An arginine on a helix of a Bacteroidota phage envelope protein sat amid the loops of an antibody Fv, touched by both chains. Beside it lay a patch rich in aromatic residues, where the heavy chain's CDR-H3 loop rested.

Target sequence: MFTLDQINATHAKVKSGADFPQYVQDMKQLGVVAYEMYVTDGHARYVGVGQELRSEPVRPPQFIAVHGDKQALEHALSMHQRGQTDYPTFCRQAAEAGVEKWTTRTVELTCTYYDLQGQVLLVEAIPLPAGQ

Starting Fv: VH: QVQLVQSGAEVKKPGSSVKVSCKASGGTSNLKYNHWVRQAPGQGLEWMGGIDLSDGLTDYNQRFKGRVTITADESTSTAYMELSSLRSEDTAVYYCARSQKLFMFLGGMEYWGQGTLVTVSS VL: DIVMTQTPLSLSVTPGQPASISCRSSQSYVGDDGVDMIHWYLQKPGQSPQLLIYFASFRDSGVPDRFSGSGSGTDFTLKISRVEAEDVGVYYCMQLYRGVSTFGQGTKLEIK

Modelled complex:
Amino acid sequence: MFTLDQINATHAKVKSGADFPQYVQDMKQLGVVAYEMYVTDGHARYVGVGQELRSEPVRPPQFIAVHGDKQALEHALSMHQRGQTDYPTFCRQAAEAGVEKWTTRTVELTCTYYDLQGQVLLVEAIPLPAGQ
Amino acid sequence: QVQLVQSGAEVKKPGSSVKVSCKASGGTSNLKYNHWVRQAPGQGLEWMGGIDLSDGLTDYNQRFKGRVTITADESTSTAYMELSSLRSEDTAVYYCARSQKLFMFLGGMEYWGQGTLVTVSS
Amino acid sequence: DIVMTQTPLSLSVTPGQPASISCRSSQSYVGDDGVDMIHWYLQKPGQSPQLLIYFASFRDSGVPDRFSGSGSGTDFTLKISRVEAEDVGVYYCMQLYRGVSTFGQGTKLEIK
């Protein structure tokens, strides 16, 4: 059984973007099989075997476009990866691209972006941490 | 293994243009951001710009904007850099390099080409 | 424009001794996503540059553990715990900010 305090302690270890693969492994070790980030208000959902936790919203709600647009999402990711947008701007662009949430799966090592109808817009593979 | 292979050395006259190619073989589907970096004789590294092969979006060092054009052909995993209005101080080795796109992050320049010497002389 | 200032510009080290190279950025990227977009490269004589450290502190594959990176904000450090003969070359830090990558001037490391 994992708690929000344990999840928050794991988040506190993340000091740079290169920590993301190890963060996924640490979450798996806590018993998290999937976690989801909701674009509407930035709350998270953490799923384990027989367990689910939700975080509080981190911002006022925003509208999600009713149709998913994979190309718009890829553009938003590219802009953010290149340092042209901050995280709040990326989240706004993702909402405009119709992204409801992205789900990180700790066993499959994937990050999947979904629209409001549950359709997959994009799947990204998560590498193992360096040296593994 | 991942290899970045650049086009061969070139000798150019002032005022002309040069176009250098960089073709990647191997690597993962997310090795999609191509950088161009030059090094004049005895000098340090200077980033010129880059392109995301997946969407064609470019970033330029302002010192070169207006003279450099970066393009790509995703189907062949090839990037191009064209430098116009060449001057003698553009004599340099021109490198391509690739970074991985991972989730929200762009990695460092993990793979480098062999370099292309461009000599500008009258 | 971002300015990346490396100190020292030249370093002469007895084999087996430590080395430390500093990199200072005129612009901090930290606080947006918690990501330091700082990378370190080594260019050995006659070779293309190679990645050593990415995101300030992570070693690239195959880089010996005697290399370490640290720092945040505007101040970053590359350390070599015990310098070896194959470590000679020029070390560059680089920052990505708003789509633009900027190299430091380079630090030449020599064996004395």

Structures and effects on binding alike were computational calls, drawn from a model's assessment of the interface rather than from measurement. Residues were numbered sequentially along each chain.

Heavy-chain p.Met104Leu was predicted to improve binding and became the baseline. In CDR-H3, methionine had lain against target His80, Tyr87, Phe90 and Trp102. Leucine kept all but Trp102, so a shorter, less flexible hydrophobe may have fitted this aromatic wall more neatly.

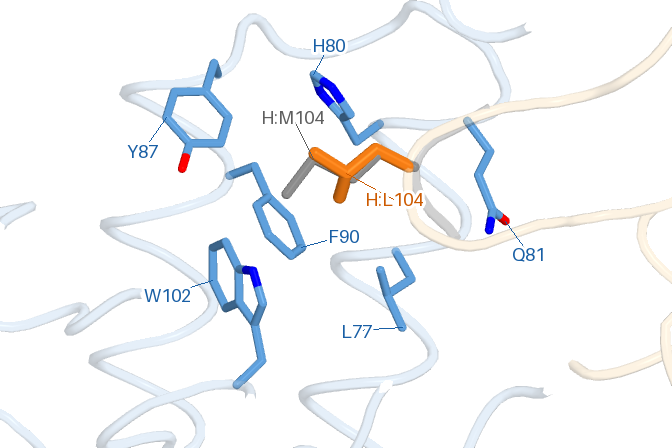
Heavy-chain p.Met104Leu, old side chain gray and new orange, with target His80, Tyr87, Phe90 and Trp102 in blue. These views use one predicted model apiece and draw its polar contacts as dashes; the description keeps to bonds found in a majority of the models.

Heavy-chain p.Tyr33Asp/p.Thr58Trp/p.Lys101Leu with light-chain p.Asp36Leu was a far poorer predicted binder. Heavy-chain Tyr33 and Lys101 had leaned on target Arg82 and Gln81, respectively, while the other two positions only grazed the surface. Losing that packing may have mattered, but the mutant could not be placed reliably.

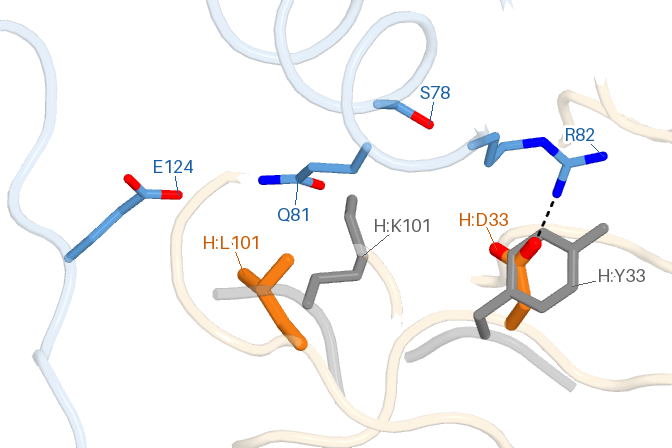
Heavy-chain p.Tyr33Asp/p.Lys101Leu with target Gln81 and Arg82.

Heavy-chain p.Gln100Arg/p.Phe105Ile was predicted to weaken binding sharply. Within CDR-H3, Gln100 had lacked a steady partner, whereas Phe105 had covered target Gly17 and Phe20. The new arrangement was uncertain, leaving both the added charge and the missing ring as suspects.

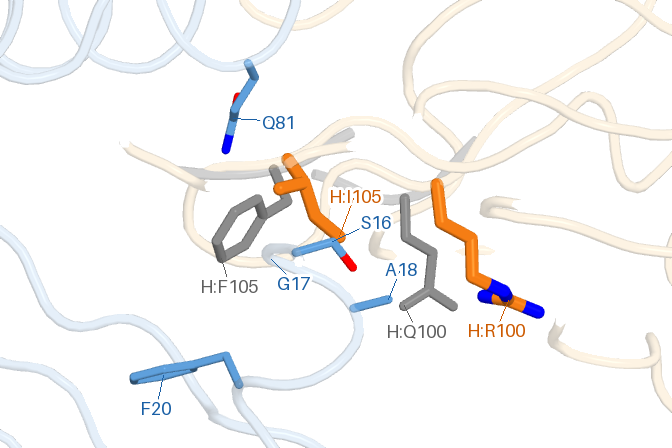
Heavy-chain p.Gln100Arg/p.Phe105Ile with target Gly17, Ala18 and Phe20.

Heavy-chain p.Leu104Phe with light-chain p.Phe55His/p.Phe58Tyr underperformed in silico. The leucine had nestled against target His80, Tyr87 and Phe90, and the CDR-L2 phenylalanines had lined target Ser16 through Asp19. Crowding at the aromatic wall or extra polarity in CDR-L2 could have been responsible, though no dependable structure emerged.

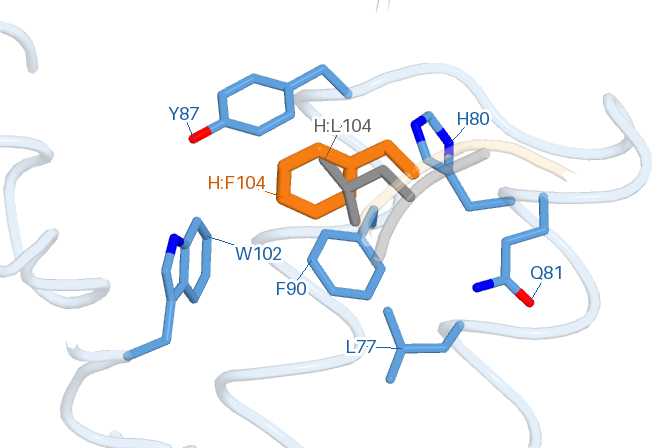
Heavy-chain p.Leu104Phe with target His80, Tyr87 and Phe90.

Heavy-chain p.Phe103His with light-chain p.Asp33Met was predicted to strengthen binding, and both changes were kept. Histidine gave up packing against target Cys111 and Tyr113 but stayed against Phe20 and Trp102, and its side chain hydrogen-bonded to Tyr113 and Glu124. A polar ring plausibly suited this partly polar pocket. The methionine merely brushed target Lys15 and Gly17, although nearby light-chain Asp36 gained a salt bridge to that lysine, so either change could have helped.

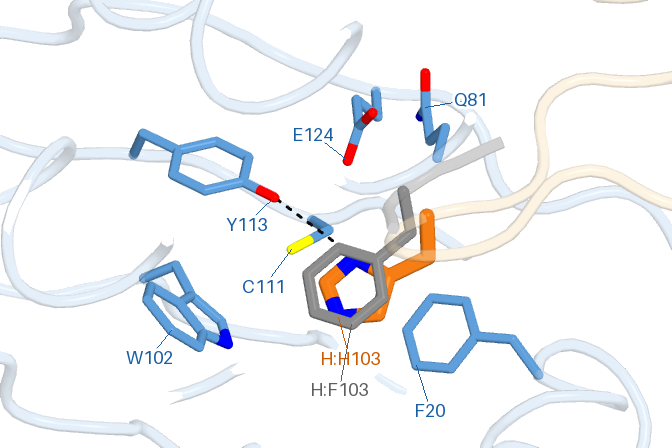
Heavy-chain p.Phe103His with target Phe20, Trp102, Tyr113 and Glu124.

Heavy-chain p.Leu106Ser with light-chain p.Met33Tyr/p.Gly34Trp/p.Phe55Lys was predicted to impair binding severely. Serine traded packing against target Gln81 for a hydrogen bond to its backbone, and the lysine met target Ser16 where phenylalanine had met Ala18. Neither new CDR-L1 ring found a steady partner, so hydrophobic contact was apparently surrendered for little return.

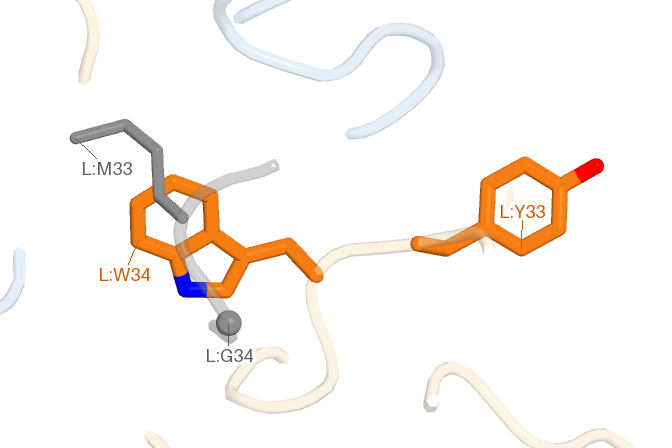
Light-chain p.Met33Tyr/p.Gly34Trp, with the old binder laid onto the new pose.

Light-chain p.Tyr54Thr/p.Gly99Leu underperformed badly in silico. Framework Tyr54 had only skimmed the target, but Gly99 in CDR-L3 had made a backbone-to-backbone hydrogen bond with target Arg82. That bond may have depended on glycine's small size or flexibility, although the mutant's structure was too uncertain to tell.

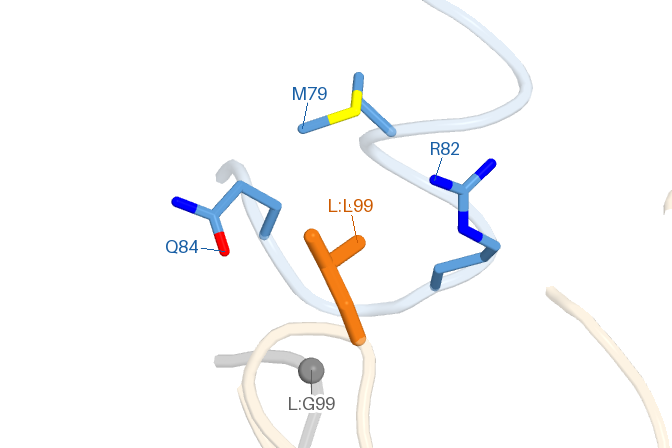
Light-chain p.Gly99Leu with target Met79, Arg82 and Gln84.

Heavy-chain p.Tyr33Lys/p.Asp59Thr/p.Leu104Thr was predicted to destabilize the complex greatly. It removed the aspartate that paired with target Arg82, put a positive charge where tyrosine had touched that arginine, and offered target Tyr87 and Phe90 a smaller, more polar neighbor. Each looked chemically unfavorable, but no trustworthy pose was found.

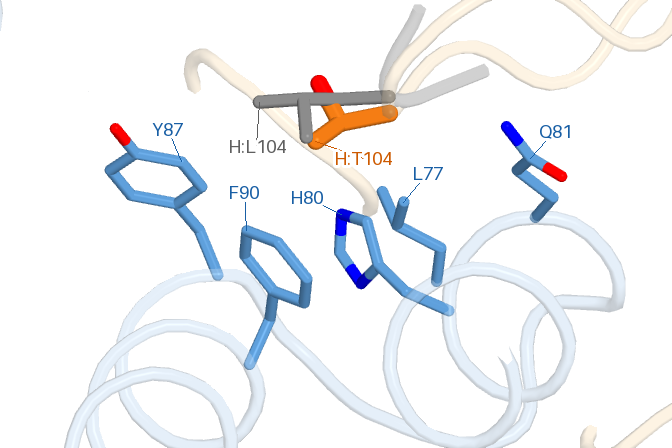
Heavy-chain p.Leu104Thr with target His80, Tyr87 and Phe90.

Heavy-chain p.Phe105Ile, this time alone, was a poorer predicted binder. The ring had rested on target Ala18, whereas isoleucine scarcely reached target Gln81, and the salt bridge to target Lys15 disappeared. A broad, flat side chain seemed better able to reach that target loop.

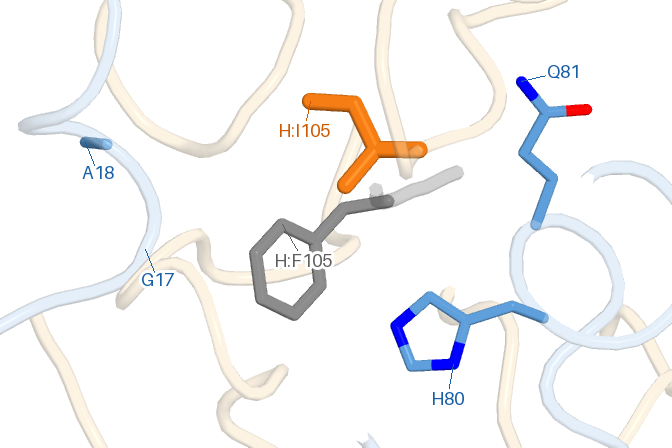
Heavy-chain p.Phe105Ile with target Gly17, Ala18 and Gln81.

Light-chain p.Leu96Met was predicted to weaken binding. In CDR-L3, methionine settled against target Arg82, which leucine had only grazed, but light-chain Asp36 lost its bridge to target Lys15. Closer local contact did not guarantee a better interface overall.

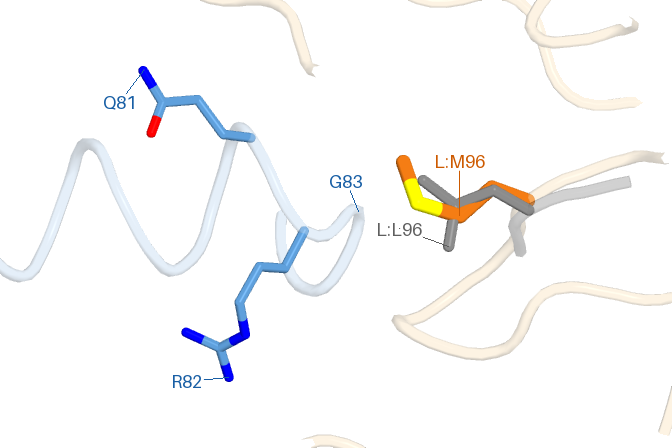
Light-chain p.Leu96Met with target Gln81, Arg82 and Gly83.

Heavy-chain p.Asp55Ser/p.Leu57Asn/p.His103Glu with light-chain p.Asp36Tyr was a much poorer predicted binder. In CDR-H2, serine kept a hydrogen bond to target Ser78, and asparagine added bonds to target His75 and Ser78. Glutamate, however, lost histidine's contacts with target Trp102, Tyr113 and Glu124, and tyrosine broke the bridge to target Lys15. Placing an acid near target Glu124 probably added to the cost.

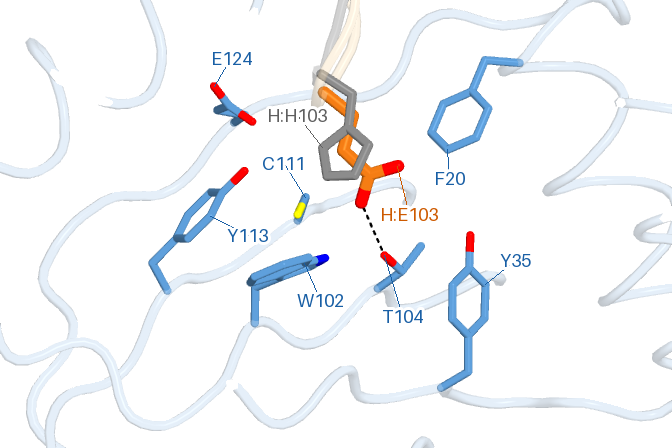
Heavy-chain p.His103Glu with target Phe20, Trp102, Tyr113 and Glu124.

Heavy-chain p.Asp59Tyr/p.His103Ile/p.Phe105Leu with light-chain p.Tyr29His was predicted to impair binding greatly. The heavy-chain changes removed the acid facing target Arg82, the ring bonded to target Tyr113 and Glu124, and the ring on target Ala18. The light-chain tyrosine had made no steady contact. No clear binding mode emerged to separate these effects.

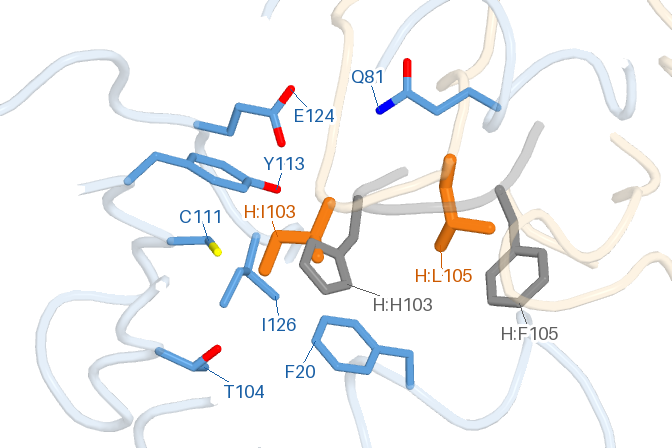
Heavy-chain p.His103Ile/p.Phe105Leu with target Phe20, Tyr113 and Glu124.

Heavy-chain p.Leu102Phe underperformed in silico. Phenylalanine retained leucine's contact with target Pro127 and added Ala18, but heavy-chain Phe105 lost its hold on that alanine and the bridge to target Lys15 vanished. In this setting, the two rings may have competed for one surface.

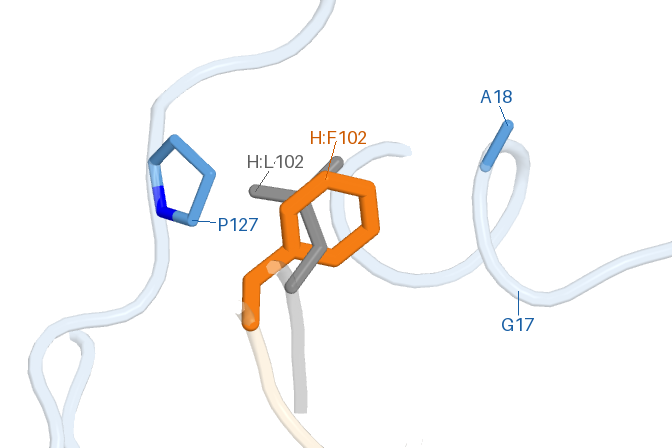
Heavy-chain p.Leu102Phe with target Ala18 and Pro127.

Heavy-chain p.Asp52Gln with light-chain p.Leu96Glu/p.Gly99Ser was predicted to destabilize the complex severely. The aspartate had hydrogen-bonded to target Ser78, the leucine had skirted target Gln81 and Arg82, and the glycine had held that arginine's backbone. The mutant had no reliable placement, perhaps because several holds on one helix were disturbed together.

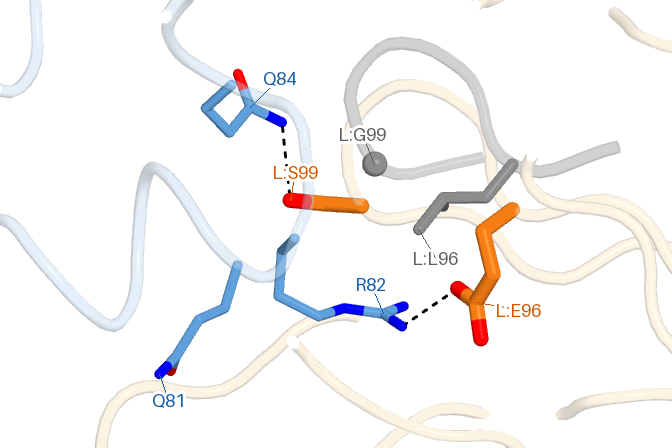
Light-chain p.Leu96Glu/p.Gly99Ser with target Gln81, Arg82 and Gln84.

Heavy-chain p.Leu31Arg/p.Leu102Phe with light-chain p.Leu96Met/p.Ser101Asp was a far better predicted binder and became the baseline. Where the CDR-H1 leucine had lacked a steady partner, arginine formed salt bridges with target Glu74 and Glu124 and lay against Leu122. Phenylalanine now met target Pro21 and Pro127, and methionine met target Arg82 and Gly83. Aspartate, like the serine before it, made no lasting contact.

Since the phenylalanine and methionine had each underperformed alone, the arginine's pairing with an acidic patch was the likeliest explanation, though it was never tested separately. The bridge to target Lys15 was lost here too, suggesting that it was dispensable.

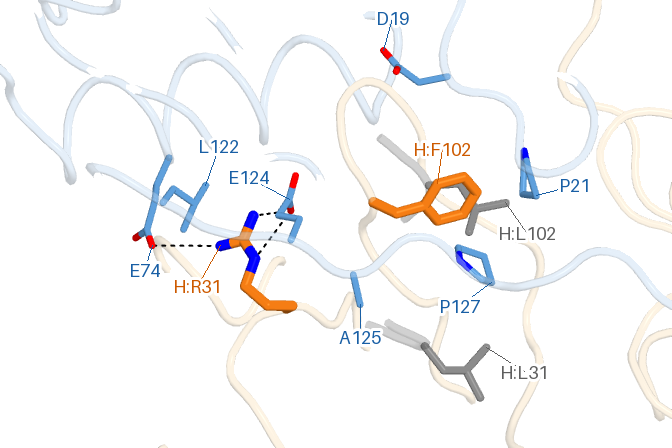
Heavy-chain p.Leu31Arg/p.Leu102Phe with target Pro21, Glu74, Glu124 and Pro127.

Heavy-chain p.Asp55Val/p.Gly107Tyr with light-chain p.Phe58Ile outperformed the baseline in silico and was kept. Valine exchanged hydrogen bonds to target His75 and Ser78 for packing against Glu74, possibly easing repulsion between acids. Tyrosine reached target Pro127, where glycine had offered no steady contact, and isoleucine lay on target Ala18 and Asp19 instead of Phe20 and Gln22. Heavy-chain Phe102 also moved from target Pro21 onto Cys111, Glu124 and Ala125. No single change could be credited.

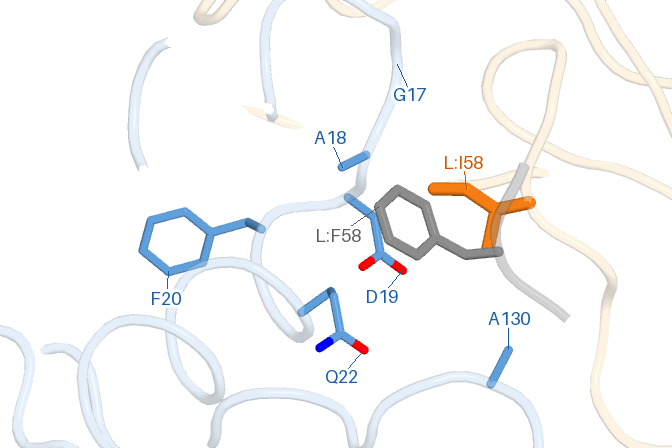
Light-chain p.Phe58Ile with target Ala18, Asp19, Phe20 and Gln22.

That mutant was the best overall, and a far better predicted binder than the starting Fv. It carried heavy-chain p.Leu31Arg/p.Asp55Val/p.Leu102Phe/p.Phe103His/p.Met104Leu/p.Gly107Tyr and light-chain p.Asp33Met/p.Phe58Ile/p.Leu96Met/p.Ser101Asp.

Final Fv: VH: QVQLVQSGAEVKKPGSSVKVSCKASGGTSNRKYNHWVRQAPGQGLEWMGGIDLSVGLTDYNQRFKGRVTITADESTSTAYMELSSLRSEDTAVYYCARSQKFHLFLYGMEYWGQGTLVTVSS VL: DIVMTQTPLSLSVTPGQPASISCRSSQSYVGDMGVDMIHWYLQKPGQSPQLLIYFASIRDSGVPDRFSGSGSGTDFTLKISRVEAEDVGVYYCMQMYRGVDTFGQGTKLEIK

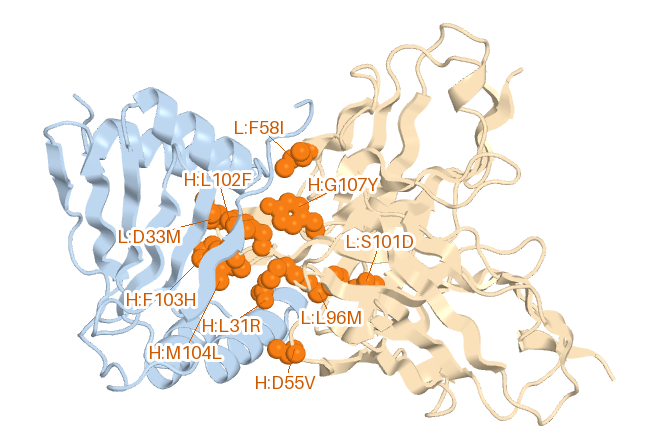
The final complex, target pale blue and binder pale orange, with side chains that differ from the start as orange spheres.

The predictions favored a CDR-H3 matched closely to the aromatic patch. That meant heavy-chain His103 for hydrogen bonding within the pocket, a compact Leu104 against target Tyr87 and Phe90, and a ring at heavy-chain position 105. Rings at heavy-chain positions 102 and 107 covered target Pro127, but were favored only alongside other changes.

Around that core, the models favored complementary charges, with heavy-chain Arg31 facing target Glu74 and Glu124. Target Arg82 ended up salt-bridged to heavy-chain Asp59 and light-chain Asp101, flanked by heavy-chain Tyr33 and Leu106, and held at its backbone by light-chain Gly99. The predictions argued against combinations that dismantled this enclosure, put an acid or an aliphatic residue at heavy-chain position 103, or added bulky CDR-L1 rings with nothing to touch.